# Minibinder design against a class I SAM-dependent methyltransferase

Target methyltransferase sequence: MFTGKIYSGWMEDSQGEKIKEILKNVRPQKRVLDIGCGPGFLENFISDSFMVDTDLENLKKAKGEGNKVLADGSHLPFKDKSFKTIFCIDTIHLLDTEKIKEEIKRVLRGGTAVITAFCNEYNKSEKMSKLREPFEDFNIEREFFAGKREMDAVIVVRNN

Starting binder sequence: MTDDEKLAYLRDILERIVDEDPDITPEQLFRRLEEAAPGLTDDPVFAFVTNNIKPVLEEIRAAR

All structures here are models, and every effect on binding is computed from them rather than measured.

## Binder helices 2 and 3

The first variant is Thr50Ser/Ile53Val, in binder helix 3, where Thr50 hydrogen-bonds to target Asn120 and Ile53 rests against target Tyr122. Computed binding goes down, so the starting design remains the parent sequence. Ser50 only grazes target Asn120, Val53 has no stable contact, and binder Asn51 loses its hydrogen bond to the backbone of target Met151. The shorter side chains probably leave this patch underfilled.

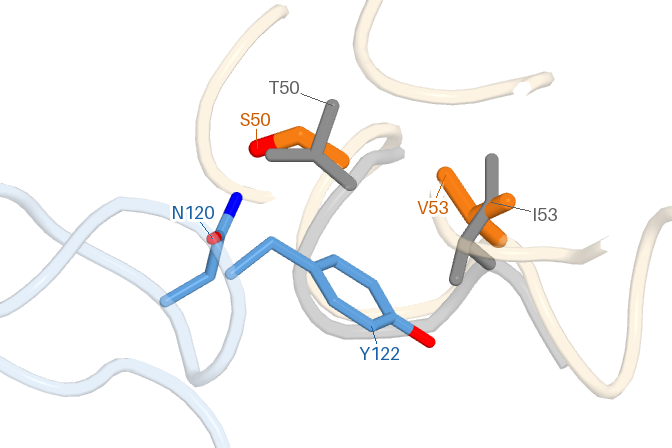
Thr50Ser/Ile53Val, with old side chains in gray, new ones in orange, and target Asn120 and Tyr122 in blue. Only one of the repeated predictions is pictured each time, with dashes for its possible hydrogen bonds; some don't hold up in repeat predictions, and the text doesn't count them.

Arg31Leu/Pro55Leu replaces a helix 2 arginine that hydrogen-bonds to the backbone of target Tyr122 and forms a salt bridge with target Glu126, along with a helix 3 proline lying against target Met1. This is a poorer predicted binder. Leu55 still meets target Met1, but Leu31 finds no lasting partner, and binder Asn51 again loses its bond to target Met151. Leucine cannot reproduce arginine's polar interactions, which may explain the drop.

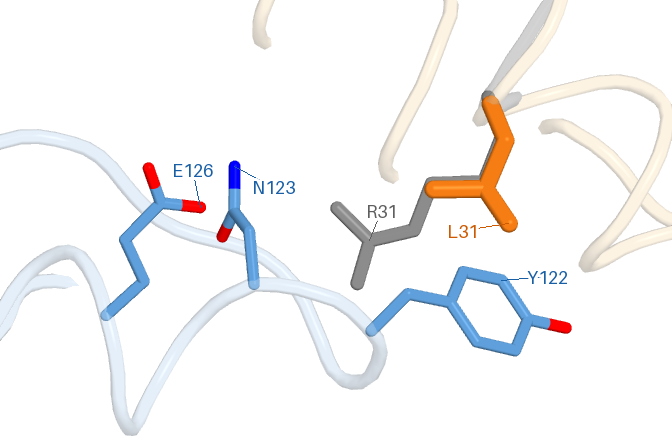
Arg31Leu beside target Tyr122, Asn123 and Glu126.

In Phe48Asp/Asn52Phe, both original helix 3 residues touch target Met1, and Phe48 also sits against target Tyr7 and Trp10. Computed binding falls sharply. Asp48 contacts target Met11 and lies near target Glu150, Phe52 reaches target Trp10 and Arg149, and binder helix 1 loses contacts with target Thr3, Gly4 and Tyr7. A carboxylate probably suits this aromatic patch poorly, especially with another negative charge nearby.

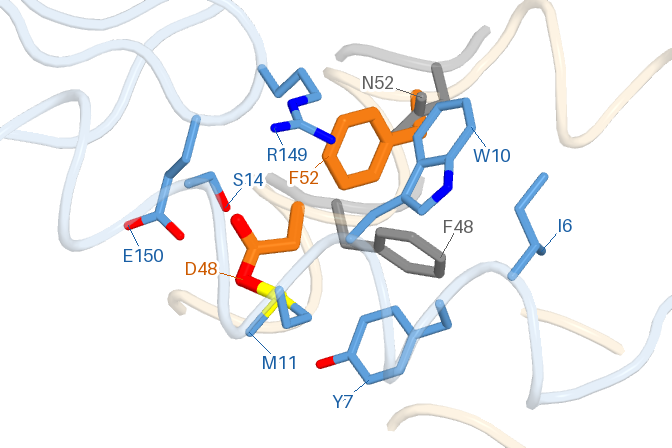
Phe48Asp/Asn52Phe among target Tyr7, Trp10, Met11, Arg149 and Glu150.

## The binder loop and its flanking helices

Glu27Phe/Asp42Phe changes a helix 2 contact with target Tyr122 and a loop aspartate that forms a salt bridge with target Lys127. Asp42 also leans on target His93 and hydrogen-bonds to it through its own backbone. The variant is a far poorer predicted binder. It cannot be placed reliably on the target, so blaming the lost salt bridge is only a guess.

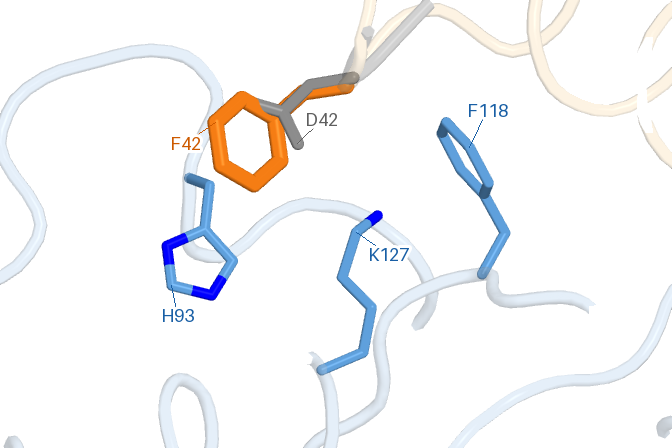
Asp42Phe with target His93, Phe118 and Lys127.

Pro55Leu/Glu59Tyr alters helix 3, where Pro55 contacts target Met1 and Glu59 brushes target Met1 and Phe2. Computed binding is essentially unchanged, and the parent sequence stays. Tyr59 takes up contact with target Met1 while Leu55 lets go, and binder Leu14 and Val49 lose target Phe2, so gains and losses may cancel. Tolerance of Pro55Leu here suggests that Arg31Leu was the costlier half of the earlier pair.

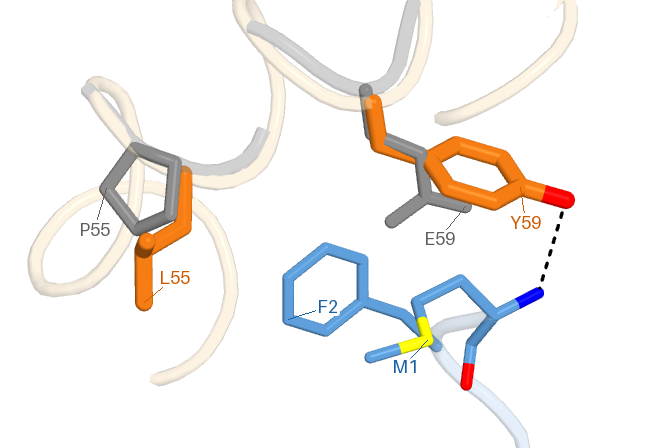
Pro55Leu/Glu59Tyr near target Met1 and Phe2.

Thr41Tyr/Pro55Arg exchanges a loop threonine that scarcely reaches target Lys127, together with the proline on target Met1. Computed binding goes up, and this variant becomes the parent sequence. Tyr41 hydrogen-bonds to target Asn123 and lies against target Lys127, whereas Arg55 has no stable contact. Tyrosine's reach and hydroxyl group offer a plausible explanation, although removing a proline from helix 3 may also help.

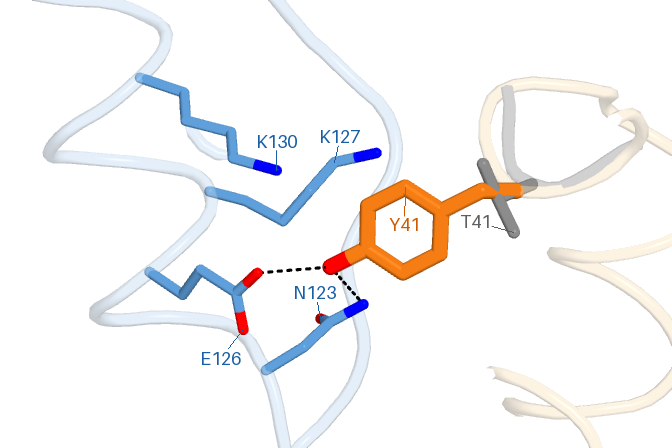
Thr41Tyr with target Asn123, Glu126, Lys127 and Lys130.

## Binder Arg31 and the face of helix 3

Arg31Trp/Glu59Gln removes the arginine bonded to target Tyr122 and Glu126, and a glutamate that now touches target Met1 and hydrogen-bonds to its backbone. The result is a poorer predicted binder than the new parent sequence. Trp31 rests on target Tyr122 and Asn123, Gln59 touches target Met1 without the hydrogen bond, and binder Tyr41 loses its bond to target Asn123. Packing apparently does not make up for these polar interactions.

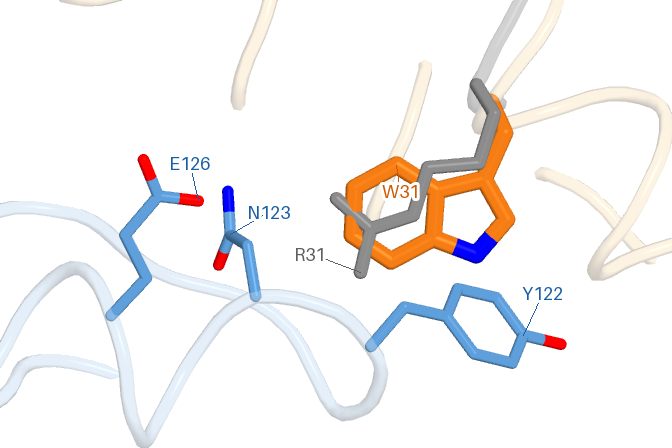
Arg31Trp beside target Tyr122, Asn123 and Glu126.

Arg31Lys/Phe48Met changes the same arginine and the ring now nestled against target Ile6, Tyr7 and Trp10. Computed binding drops steeply. Lys31 holds no steady contact, Met48 retains only target Trp10, and hydrogen bonds to the backbones of target Gly4 and Met151 disappear. Charge and hydrophobicity alone seem insufficient, perhaps because the flat guanidinium group and aromatic ring fit better.

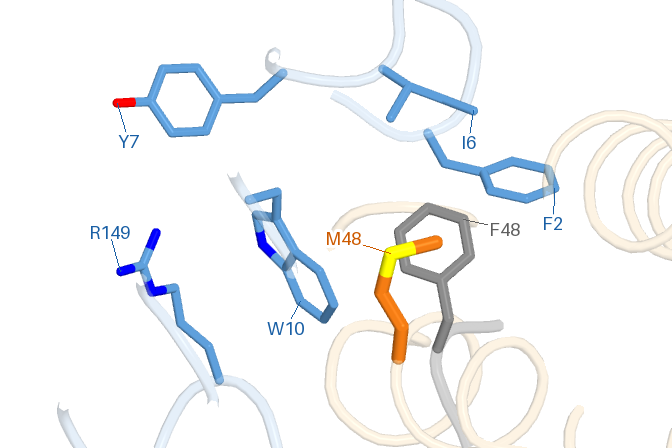
Phe48Met among target Phe2, Ile6, Tyr7, Trp10 and Arg149.

Arg31Gln/Asp42Leu replaces the salt-bridge partners of target Glu126 and Lys127 with neutral residues. This makes a much poorer predicted binder. No dependable bound arrangement emerges, so the new contacts are unknown, but the result fits a need for complementary charges along this target helix.

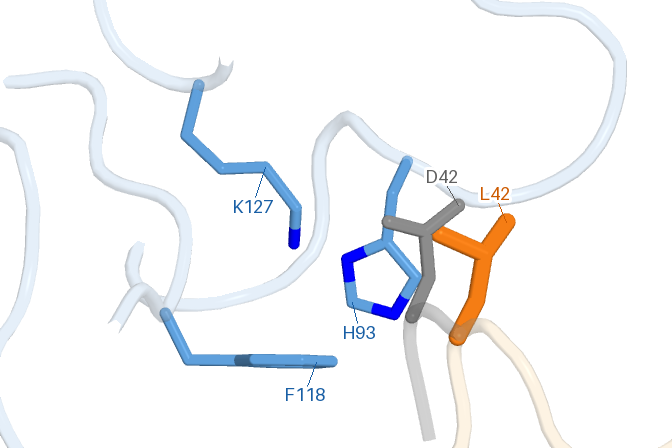
Asp42Leu with target His93, Phe118 and Lys127.

Arg31Lys/Asn52Asp again replaces the partner of target Tyr122 and Glu126, this time with an asparagine that skims target Trp10 also mutated. Computed binding goes down by a wide margin. Neither new residue engages the target steadily, and binder Asn51 loses its hydrogen bonds to the backbones of target Cys119 and Met151. The new charge may disturb neighbouring Asn51, compounding the loss of arginine.

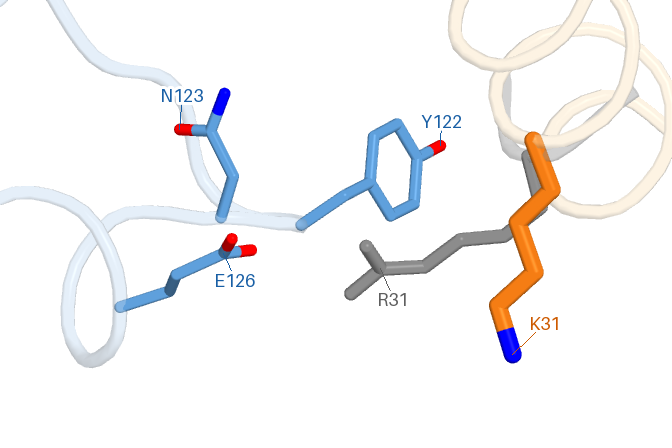
Arg31Lys beside target Tyr122, Asn123 and Glu126.

Val45Ile/Asn52Asp combines that asparagine mutation with enlargement of a valine resting on target Tyr7. The variant is a far poorer predicted binder. Ile45 keeps the contact, but binder Asn51 trades its bonds to target Cys119 and Met151 for the backbone of target Arg149, and binder Thr50 loses its bond to target Asn120. Asn51 is disrupted in both Asn52Asp variants, which implicates the aspartate without isolating it.

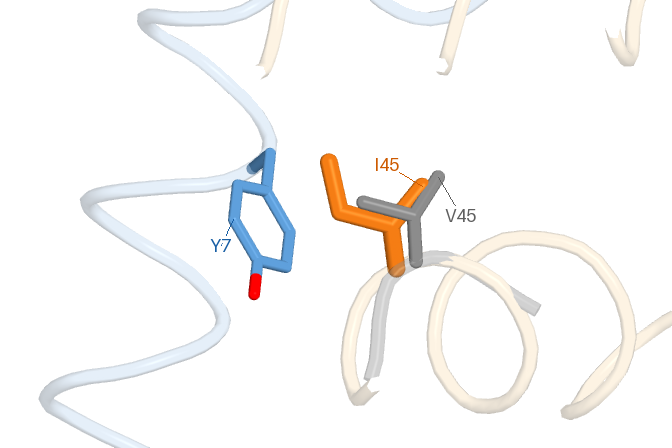
Val45Ile next to target Tyr7.

## Around the binder loop

Arg31Glu/Tyr41Asp puts acids in place of the arginine bonded to target Tyr122 and Glu126 and the tyrosine contacting target Asn123 and Lys127. Computed binding declines. Glu31 has no stable partner and Asp41 only grazes target Lys127. Glutamate may be repelled by target Glu126, and aspartate is probably too short to stand in for tyrosine.

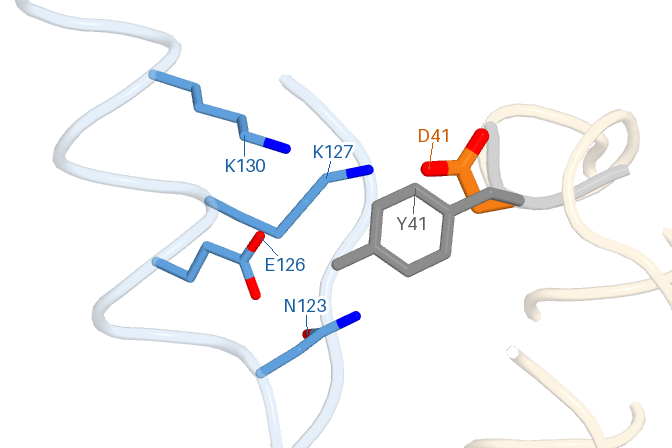
Tyr41Asp with target Asn123, Glu126, Lys127 and Lys130.

Glu34Pro/Tyr41Leu changes a helix 2 glutamate that currently lacks a steady contact, plus the tyrosine on target Asn123 and Lys127. A much poorer predicted binder results. Its position on the target is uncertain, so contacts cannot explain the result. Proline may distort helix 2, and leucine lacks tyrosine's hydroxyl group.

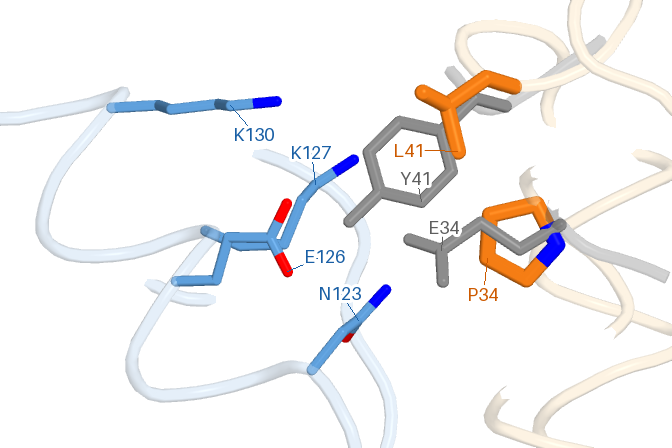
Glu34Pro/Tyr41Leu laid onto the pose of the parent sequence, with target Asn123, Glu126, Lys127 and Lys130.

Phe30Ser/Pro44Ala replaces a helix 2 ring touching target Asn120, Tyr122 and Asn123, and a proline early in helix 3 that meets target Phe118. This is a better predicted binder, and both mutations join the parent sequence. Ser30 keeps target Tyr122 and Ala44 keeps target Phe118. Binder Tyr41 loses its bond to target Asn123, but its backbone now hydrogen-bonds to target Lys127, and binder Thr50 gains packing against target Asn120. The smaller residues may let the binder settle more favorably, though their contributions cannot be separated.

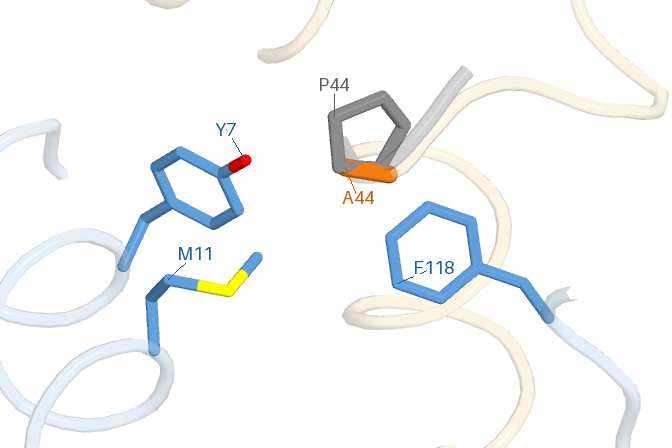
Pro44Ala near target Tyr7, Met11 and Phe118.

## Binder helix 1 and the interface edges

Asp12Glu/Lys54Pro involves a helix 1 aspartate with no stable target contact and a helix 3 lysine that brushes target Tyr122. Computed binding goes down. The new residues touch the target as little as the old ones, yet hydrogen bonds vanish between binder Tyr41 and target Lys127 and between binder Glu59 and target Met1. Proline may bend helix 3 and shift contacts at a distance.

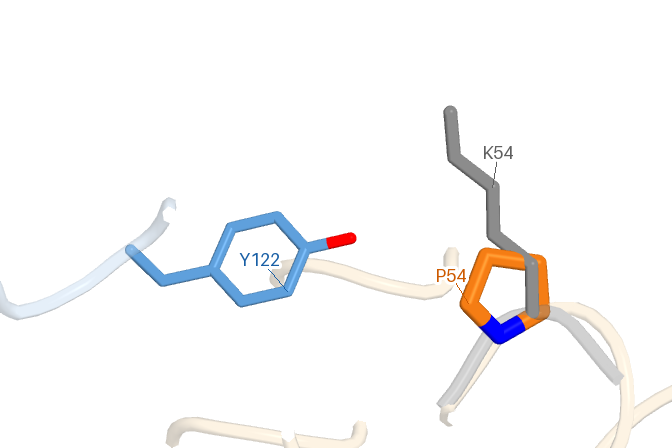
Lys54Pro next to target Tyr122.

Leu14Lys/Asp43Asn swaps a helix 1 leucine lying against target Phe2 and a loop aspartate in faint contact with target Phe118. The variant is a poorer predicted binder and is not kept. Asn43 remains marginal, while binder Lys14 and Arg11 lose target Phe2, which instead meets binder Phe48, Asn52 and Arg55. A charge at position 14 probably spoils the hydrophobic seat for that ring.

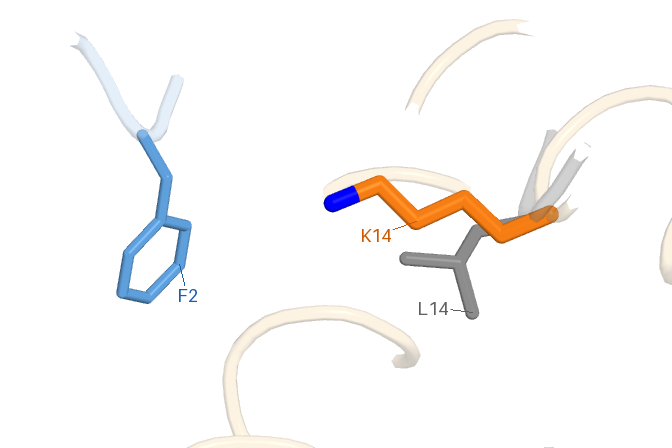
Leu14Lys next to target Phe2.

## The whole interface

The best design carries Phe30Ser/Thr41Tyr/Pro44Ala/Pro55Arg. It is a far better predicted binder than the starting design, and its interface is modelled with confidence.

Final binder sequence: MTDDEKLAYLRDILERIVDEDPDITPEQLSRRLEEAAPGLYDDAVFAFVTNNIKRVLEEIRAAR

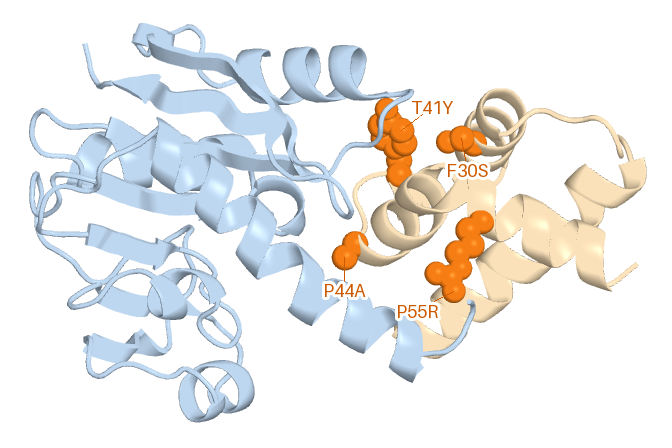
The final complex, with the target in pale blue, the binder in pale orange and the side chains that differ from the start as orange spheres.

The predictions favor hydrophobic cover for the target's N-terminal region: an aromatic binder Phe48 against target Met1, Ile6, Tyr7 and Trp10, with binder Leu7, Leu14 and Val56 around target Phe2. Beside this, they favor neutral hydrogen-bonding side chains, with binder Thr50 meeting target Asn120 and binder Asn51 meeting the backbones of target Cys119 and Met151.

Around the loop, the preferred binder has Asp42 for target His93 and Lys127, a long aromatic Tyr41 across target Asn123 and Lys127, and small residues at positions 30 and 44. These preferences all come from paired mutations. Binder Arg31 also seems worth keeping, since every variant replacing it is a poorer predicted binder, although it is not among the final model's steady contacts.

The predictions argue against acids at binder positions 48 and 52, lysine at 14, hydrophobic replacements for Asp42, shortening Thr50 and Ile53 together, and new prolines within helices 2 and 3.